Redesigning a Helical Binder for a Streptomyces Ester Cyclase

The target is an ester cyclase from Streptomyces, and the chain shown may be one domain of it. The binder is a small helical protein of 70 residues.

Target sequence: MTAADVYRTIIEDVVGLGDVELADKLFADDFVAHRTGLHTSFALLGGPPPAPGAELPGKRRFLQGLSRIKASFPDWSCTIHHCVADTELVAGAFTVSGSFTGSEPFLGLPPNGRRFAFEEAGILRIRDGQAVEGWFVGDELAFVNTLTDLGLHT

Starting binder sequence: NQPIPYLIDFAEKEIGDFQYYIENLGGDTEENRQKLAKAKALLVQMKAAAEAGDNRAFLLTFFKILDALS

Predicted starting complex, target first:
């Protein structure tokens, strides 16, 4: 599999569909995920910003986070558009969609049945067919606007 | 529908959202102003790499933008 193939599989089948067995194969044990952009979502919804250490989960912590996402959004889905790769780095953008129909609150909001779609981008460092490090950012204002009626504009 | 223009638009949007956070949502600190300035400078380099067809420089600058805004 090329680095781009690994990236596409991770975004659509692991992050989107939640395939845990495939995640165990495609992620290095010492995988590190970095996430930016949640500061805006927390500020808008009245919560504290995330602690800096929360941005450095290992493989197990990353997969646990995906489980929590599915608990709020059972139909969470990712559709990749295109990606660009060089050697071990792959960057891409993808649409995240779903409905807030799960059992768990998200950022303090109770499930409200709203359907959403927003854009996210990510970079993975791929070595020997496995993700070793990743950076993710989502269009948080679009997401919050969809889950609420705040009517935010940027 | 190439990934290069799409990722540039995304980087612009994320920088704008971070600026909105600084200006409107209590994020106005010296550290965040420095992150915003760094990300804006990197966006110029990202666009130059795209114009040059230099995918490696493009990916490295996009990575640096996301890292700066982390």
């Amino acid at each position: 599999m090329t680095a781009a193939d690994v990236y596409r599989t991770i975004i659509e089948d692991v992050v989107g569909l939640g395939d845990v067995e495939l995640a165990d194969k495609l992620f290095a044990d010492d995988f590190v995920a970095h996430r930016t952009g949640l500061h805006t979502s927390f500020a808008l919804l009245g919560g504290p910003p995330p602690a800096p250490g929360a941005e450095l989960p290992g493989k197990r912590r990353f997969l646990q986070g995906l489980s929590r996402i599915k608990a709020s959004f059972p139909d969470w889905s990712c559709t990749i558009h295109h990606c660009v790769a060089d050697t071990e780095l792959v960057a891409g953008a993808f649409t995240v969609s779903g409905s807030f129909t799960g059992s768990e609150p998200f950022l303090g909001l109770p499930p409200n049945g709203r359907r959403f779609a927003f854009e996210e981008a990510g970079i993975l460092r791929i070595r020997d067919g496995q993700a070793v490090e990743g950076w993710f950012v989502g269009d948080e204002l679009a997401f919050v606007n969809t889950l609420t009626d705040l009517g935010l504009h940027t | 529908n190439q990934p290069i223009p799409y990722l540039i638009d995304f980087a612009e949007k994320e920088i704008g959202d971070f600026q909105y956070y600084i200006e409107n949502l209590g994020g106005d600190t010296e550290e965040n102003r420095q992150k915003l300035a760094k990300a804006k400078a990197l966006l110029v380099q990202m666009k130059a790499a795209a114009e040059a067809g230099d995918n490696r420089a493009f990916l490295l600058t996009f990575f640096k933008i996301l890292d700066a805004l982390s």

The target site combines strands and helices. Its greasy middle includes V84, L89, A91, I123, W135 and V137. Around this lie polar and charged residues: H82, D86, E119 and D139, and the T36 loop. A helical patch with T40, A43, L44 and L141 forms another edge. The starting binder covers the site with helix 1 and helix 3. Helix 2 faces away.

Everything below, structures and outcomes alike, is computed rather than measured, so experiments could disagree. Each mutant is compared with the reference, the best design so far, which at first is the starting binder.

What happens if binder F63, on helix 3, becomes smaller? The substitution is F63L. In the reference, F63 rests against target W135.

Result. A large predicted gain, so F63L enters the reference. L63 keeps W135 and adds target I123, while nearby L66 also reaches W135. A smaller greasy side chain probably fits better between these two residues.

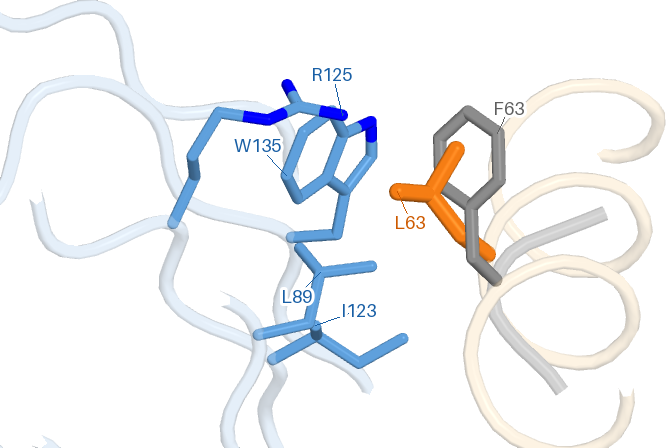
Close-up of F63L, with the old side chain in gray, the new one in orange and target residues L89, I123, R125 and W135 in blue. The close-ups each come from a single predicted structure, whose polar contacts are dashed; a bond that most other predictions lack is treated as absent in the text.

Can binder L66, near the end of helix 3, be exchanged for a larger aromatic residue that also carries a hydroxyl? The substitution is L66Y. L66 touches target I123, W135 and V137, and its backbone hydrogen-bonds to T36.

Result. The mutant shows a large predicted loss, and the reference stands. Y66 gains contacts with H34, R35 and F136 but gives up I123, while binder L59 loses V84 and L60 loses L89. The bulkier ring probably disturbs the packing around it.

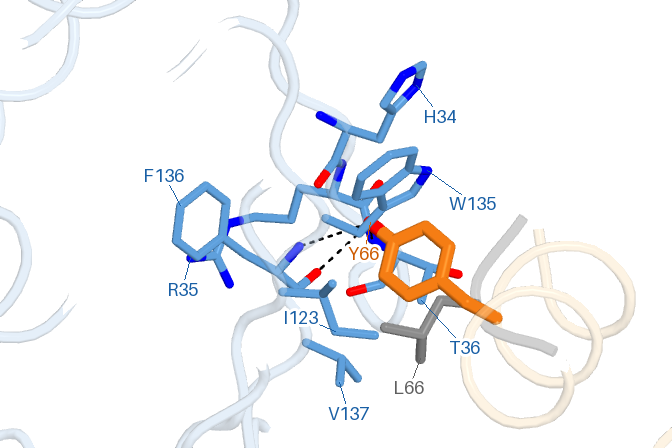
Close-up of L66Y with target residues H34, R35, T36, I123, W135, F136 and V137.

What do three substitutions on helix 1 do together: P3A, Y6D and D17F? In the reference, P3 lies against target H82, C83 and V84, Y6 meets H82 and A93, and D17 touches L141 while sitting near the acidic D139.

Result. A predicted gain, and all three are carried forward. A3 keeps its contacts, D6 hardly reaches A93, and F17 now covers G37, T40, E140 and L141. Swapping an acid near D139 for a greasy ring is a plausible contributor, but the three are not separated.

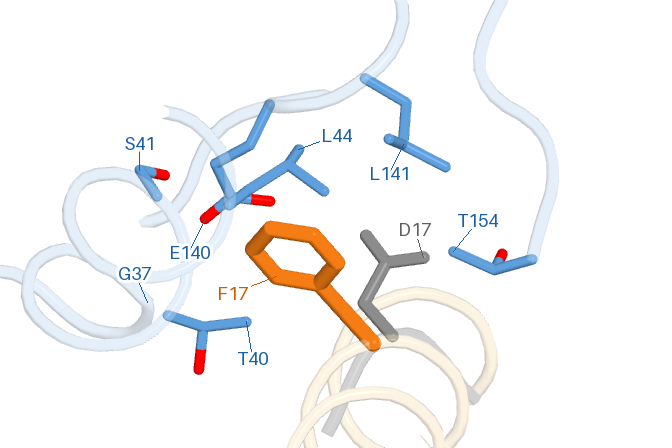
Close-up of D17F with target residues G37, T40, S41, L44, E140, L141 and T154.

How does helix 3 respond to F58V, F62S and L63W together? F58 touches target V84, F62 covers A91 and I123, and L63 sits on L89, I123 and W135.

Result. A predicted loss; the reference is unchanged. V58 makes no lasting contact and S62 only grazes I123, although W63 spreads onto E133 and G134. The trimmed side chains probably leave greasy target surface less well covered, though the share of each substitution is unknown.

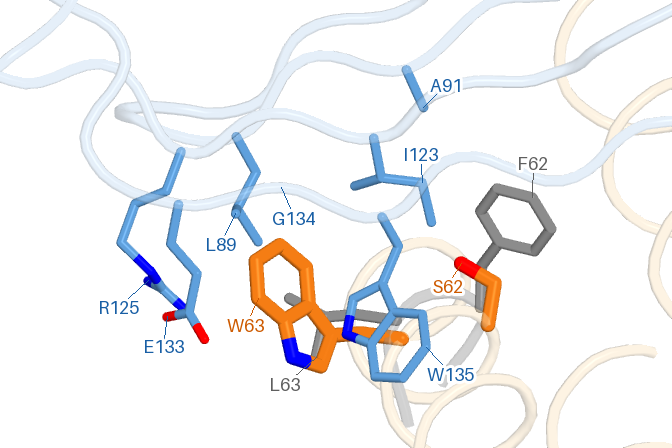
Close-up of L63W and F62S with target residues L89, A91, I123, R125, E133, G134 and W135.

Does a positive charge on helix 2 matter? The substitution is Q45K, at a binder position with no lasting target contact.

Result. There is no predicted change, and Q45 stays. K45 does not touch the target either, which probably explains the indifference.

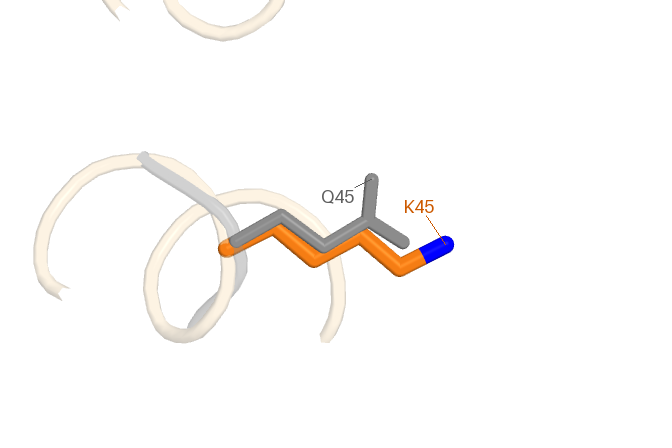
Close-up of Q45K, where no target residue is close enough to be drawn.

What follows from E14A, F17L, L59Y and L60F in one mutant? E14 touches target T36 and V137 and hydrogen-bonds to the backbone of G37, though it lies near the acidic E140. F17 covers G37, T40, E140 and L141. L59 reaches V84, A85, D86, L89, A91 and I123, and L60 touches L89.

Result. The prediction is a large loss, and none of the four is kept. A14 retains only faint contact, L17 loses G37, and Y59 loses A85, L89 and I123, while F60 still meets L89. Reduced greasy contact at 59 may contribute, but the mutant cannot assign blame.

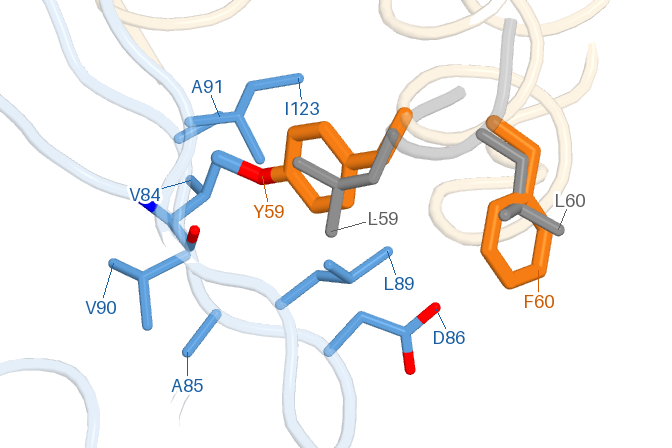
Close-up of L59Y and L60F with target residues V84, A85, D86, L89, V90, A91 and I123.

Can charge replace grease at two places while an aromatic residue grows at a third? The substitutions are L7K, Y21W and L66D. L7 touches target A91 and G92, Y21 touches T40 and A43, and L66 contacts T36, W135 and V137.

Result. A large predicted loss leaves the reference as it was. The model cannot place this mutant reliably, so no new contacts can be read. Burying charge at 7 and 66 against greasy surface is a likely cost, but the substitutions are not tested apart.

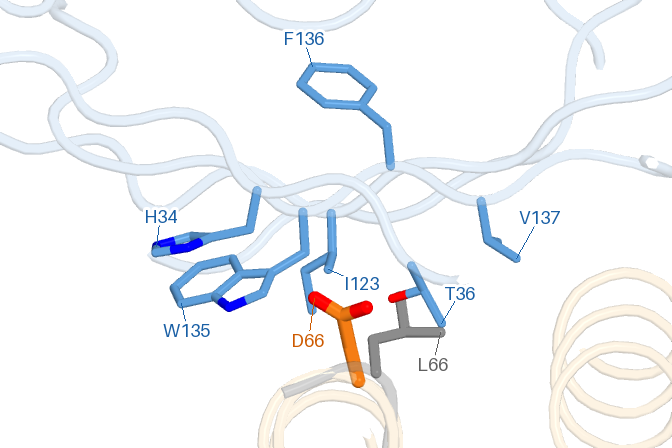
Close-up of L66D, with the mutant laid onto the earlier design's pose, and target residues H34, T36, I123, W135, F136 and V137.

Would a greasy residue of the same size but different branching serve at position 66? The substitution is L66I, replacing the leucine that contacts target T36, W135 and V137 and whose backbone bonds to T36.

Result. This brings a predicted loss, and L66 remains. I66 keeps the side-chain contacts, but the backbone hydrogen bond to T36 passes to L69, and neighbors L59, F62 and L63 each lose a contact. The changed shape probably shifts the local packing slightly.

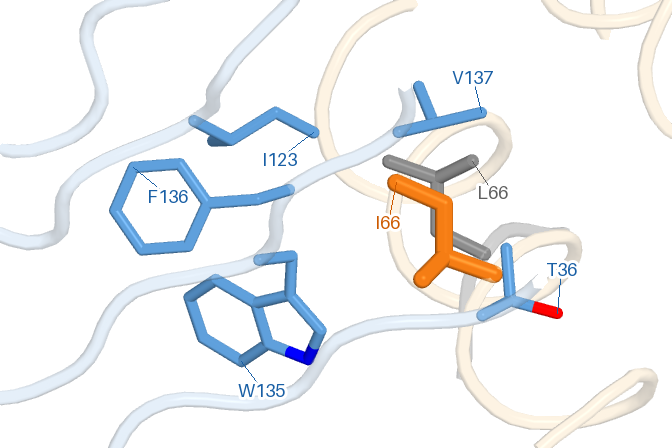
Close-up of L66I with target residues T36, I123, W135, F136 and V137.

What if four positions become more polar at once, through A3S, F10Y, L25Y and F62N? A3 touches target H82, C83 and V84; F10 covers E119, E120, A121, V137 and G138; L25 meets A43 and L44; F62 covers A91 and I123.

Result. A large predicted loss, with nothing carried forward. The complex has no dependable pose, so contacts offer no explanation. Polar N62 facing A91 and I123 is one plausible problem among four.

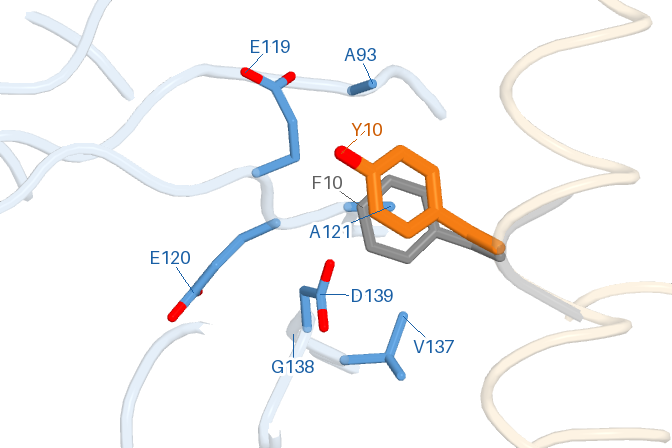
Close-up of F10Y, with the mutant laid onto the earlier design's pose, and target residues A93, E119, E120, A121, V137, G138 and D139.

Is a flexible greasy side chain as good as leucine at 63? The substitution is L63M, where L63 touches target L89, I123 and W135.

Result. No predicted change, so L63 stays. M63 keeps I123 and W135 but loses L89. Similar size and greasiness probably make the exchange tolerable.

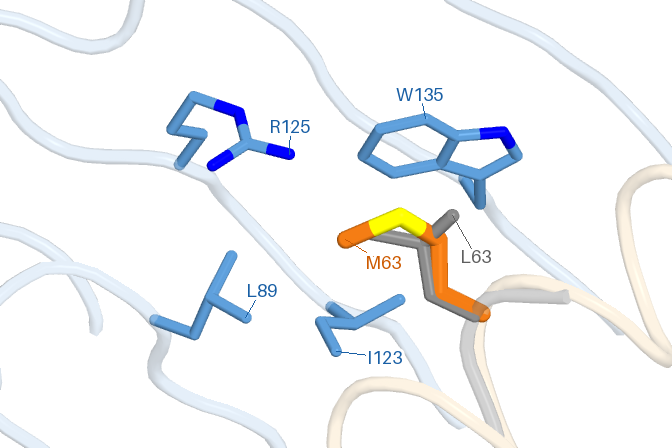
Close-up of L63M with target residues L89, I123, R125 and W135.

Does the hydroxyl on the binder's last residue matter? The substitution is S70A, and S70 hydrogen-bonds to target T36.

Result. The mutant comes out level with the reference, which keeps S70. A70 loses that bond and only brushes R35 and T36, while D67 loses its hydrogen bond to W135. These polar contacts at the edge probably add little.

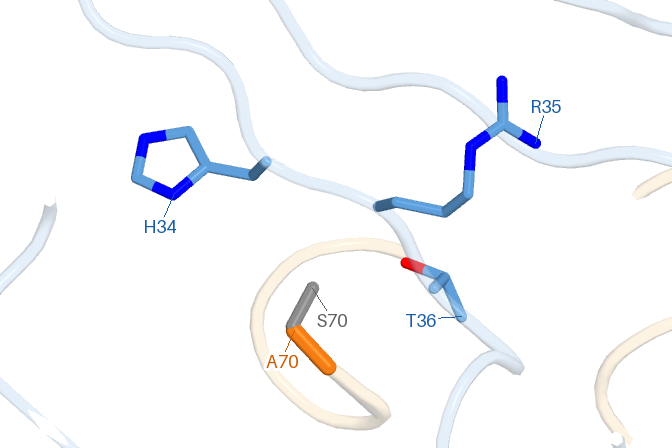
Close-up of S70A with target residues H34, R35 and T36.

What do F10W, F18Q, L25R and L60E do together? F10 covers target E119, E120, A121, V137 and G138. F18 hardly meets T40, L25 touches A43 and L44, and L60 touches L89.

Result. A predicted gain, and all four join the reference. W10 holds every F10 contact, Q18 gains a hydrogen bond to T40, R25 keeps L44, and E60 almost leaves L89. A larger aromatic at 10 and a polar partner for T40 may help, but the credit is shared.

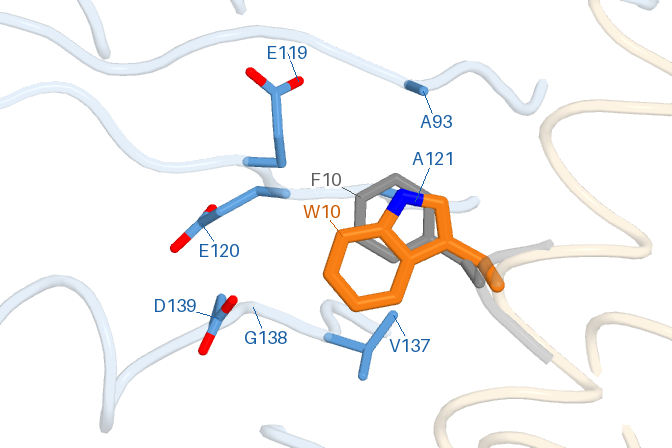
Close-up of F10W with target residues A93, E119, E120, A121, V137, G138 and D139.

Can the helix 1 edge take more acid, through F17D, Q18E and Y20D? F17 now covers target T40, S41, L44 and L141, Q18 bonds to T40, and Y20 touches L44.

Result. No predicted change; the reference keeps F17, Q18 and Y20. D17 holds only T40, E18 bonds to H39 instead, and D20 nearly loses L44. The lost contacts do not show up in the outcome, and the model gives no clear reason.

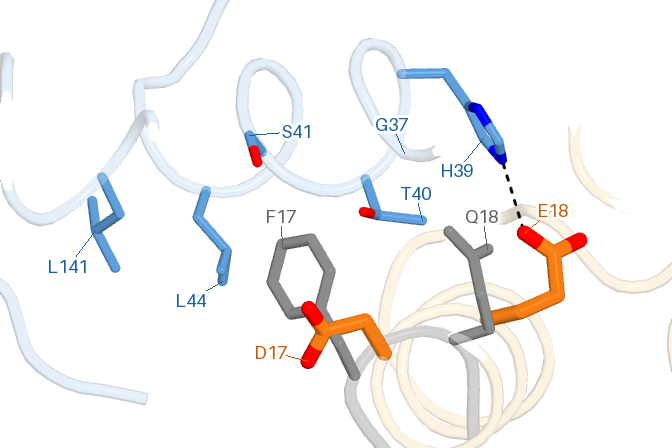
Close-up of F17D and Q18E with target residues G37, H39, T40, S41, L44 and L141.

Does a shorter acid work at position 14? The substitution is E14D, and E14 touches target T36 and V137.

Result. The prediction is unchanged, and E14 stays. D14 keeps both contacts and adds hydrogen bonds to T36 and the backbone of G37, while F17 shifts from T40, S41 and L44 towards G37 and L38. These exchanges probably offset each other.

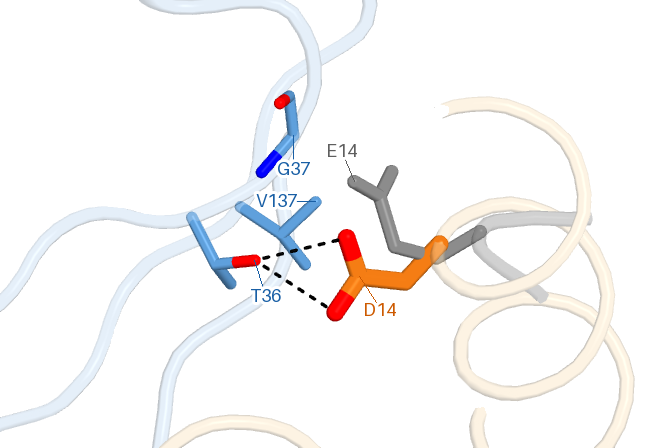
Close-up of E14D with target residues T36, G37 and V137.

How does the binder take Q2L, L7I, F58H and D67N together? Q2 touches target H82, L7 touches A91 and G92, F58 touches V84, and D67 contacts W135 and bonds to it.

Result. A large predicted loss, so all four are dropped. The binder shifts on the target. L2 moves to A85, D86 and L89, I7 and H58 have no lasting contact, and N67 keeps its bond to W135. Lost greasy contacts at 7 and 58 may matter, but the causes remain entangled.

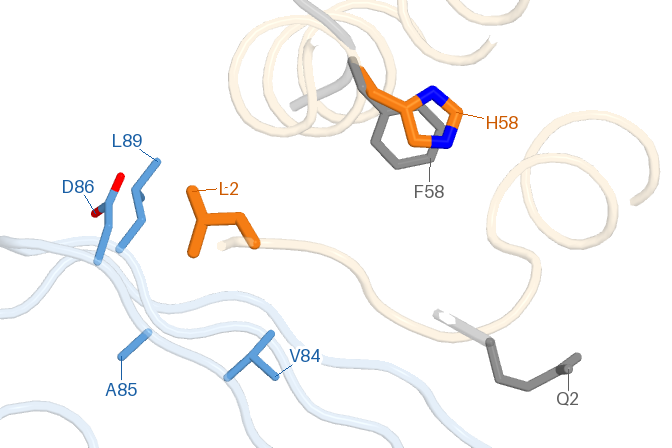
Close-up of Q2L and F58H, with the old binder laid onto the new pose, and target residues V84, A85, D86 and L89.

Can binder L59 be replaced by a long, charged residue? The substitution is L59R, at the side chain that touches target V84, A85, D86, L89, A91 and I123.

Result. This single substitution produces a large predicted loss, and L59 stays. The model finds no trustworthy placement. A positive charge probably suits this mostly greasy pocket poorly, even with D86 at its rim.

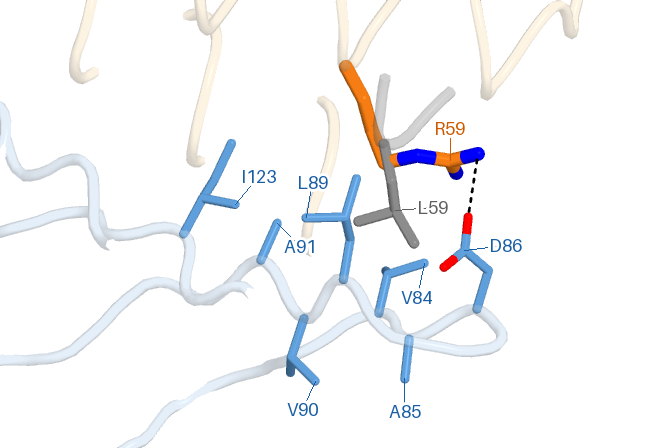
Close-up of L59R with target residues V84, A85, D86, L89, V90, A91 and I123.

The overall best is therefore the reference carrying F63L, P3A, Y6D, D17F, F10W, F18Q, L25R and L60E, a large predicted gain over the starting binder.

Final binder sequence: NQAIPDLIDWAEKEIGFQQYYIENRGGDTEENRQKLAKAKALLVQMKAAAEAGDNRAFLETFLKILDALS

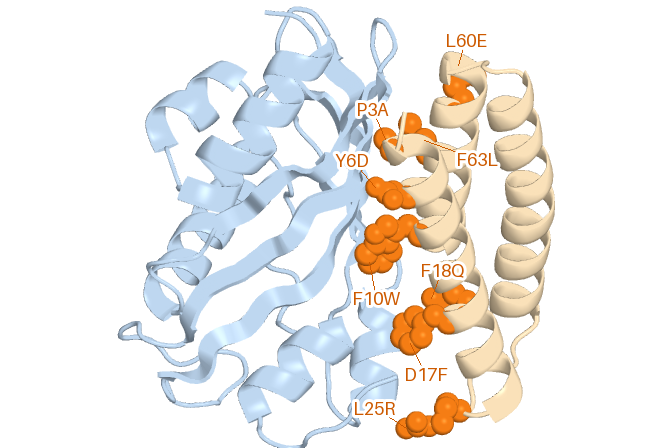
The whole final complex, with the target in pale blue, the binder in pale orange and the side chains that differ from the start as orange spheres.

What does this target want from a binder? The predictions favor a greasy face on helix 3. Position 59 should stay leucine: arginine alone is costly there, and tyrosine appears only in a losing combination. Position 63 wants a medium-sized greasy side chain, leucine or methionine, against I123 and W135. Position 66 wants leucine specifically, since both tyrosine and isoleucine lose on their own. Keeping F58 and F62 looks prudent, because smaller or more polar replacements occur only in losing mutants, always with other substitutions.

On helix 1, L7 likewise seems best left greasy and unchanged, and a broad aromatic at 10 suits the strip from E119 to G138, though tryptophan's benefit is not isolated. Position 14 accepts either acid. Position 17 is less settled: phenylalanine arrives with a gain, yet aspartate later costs nothing in company. The rim is forgiving, as S70A shows, and Q45 lies outside the interface. The main things to avoid are charge in the greasy center and extra bulk at 66.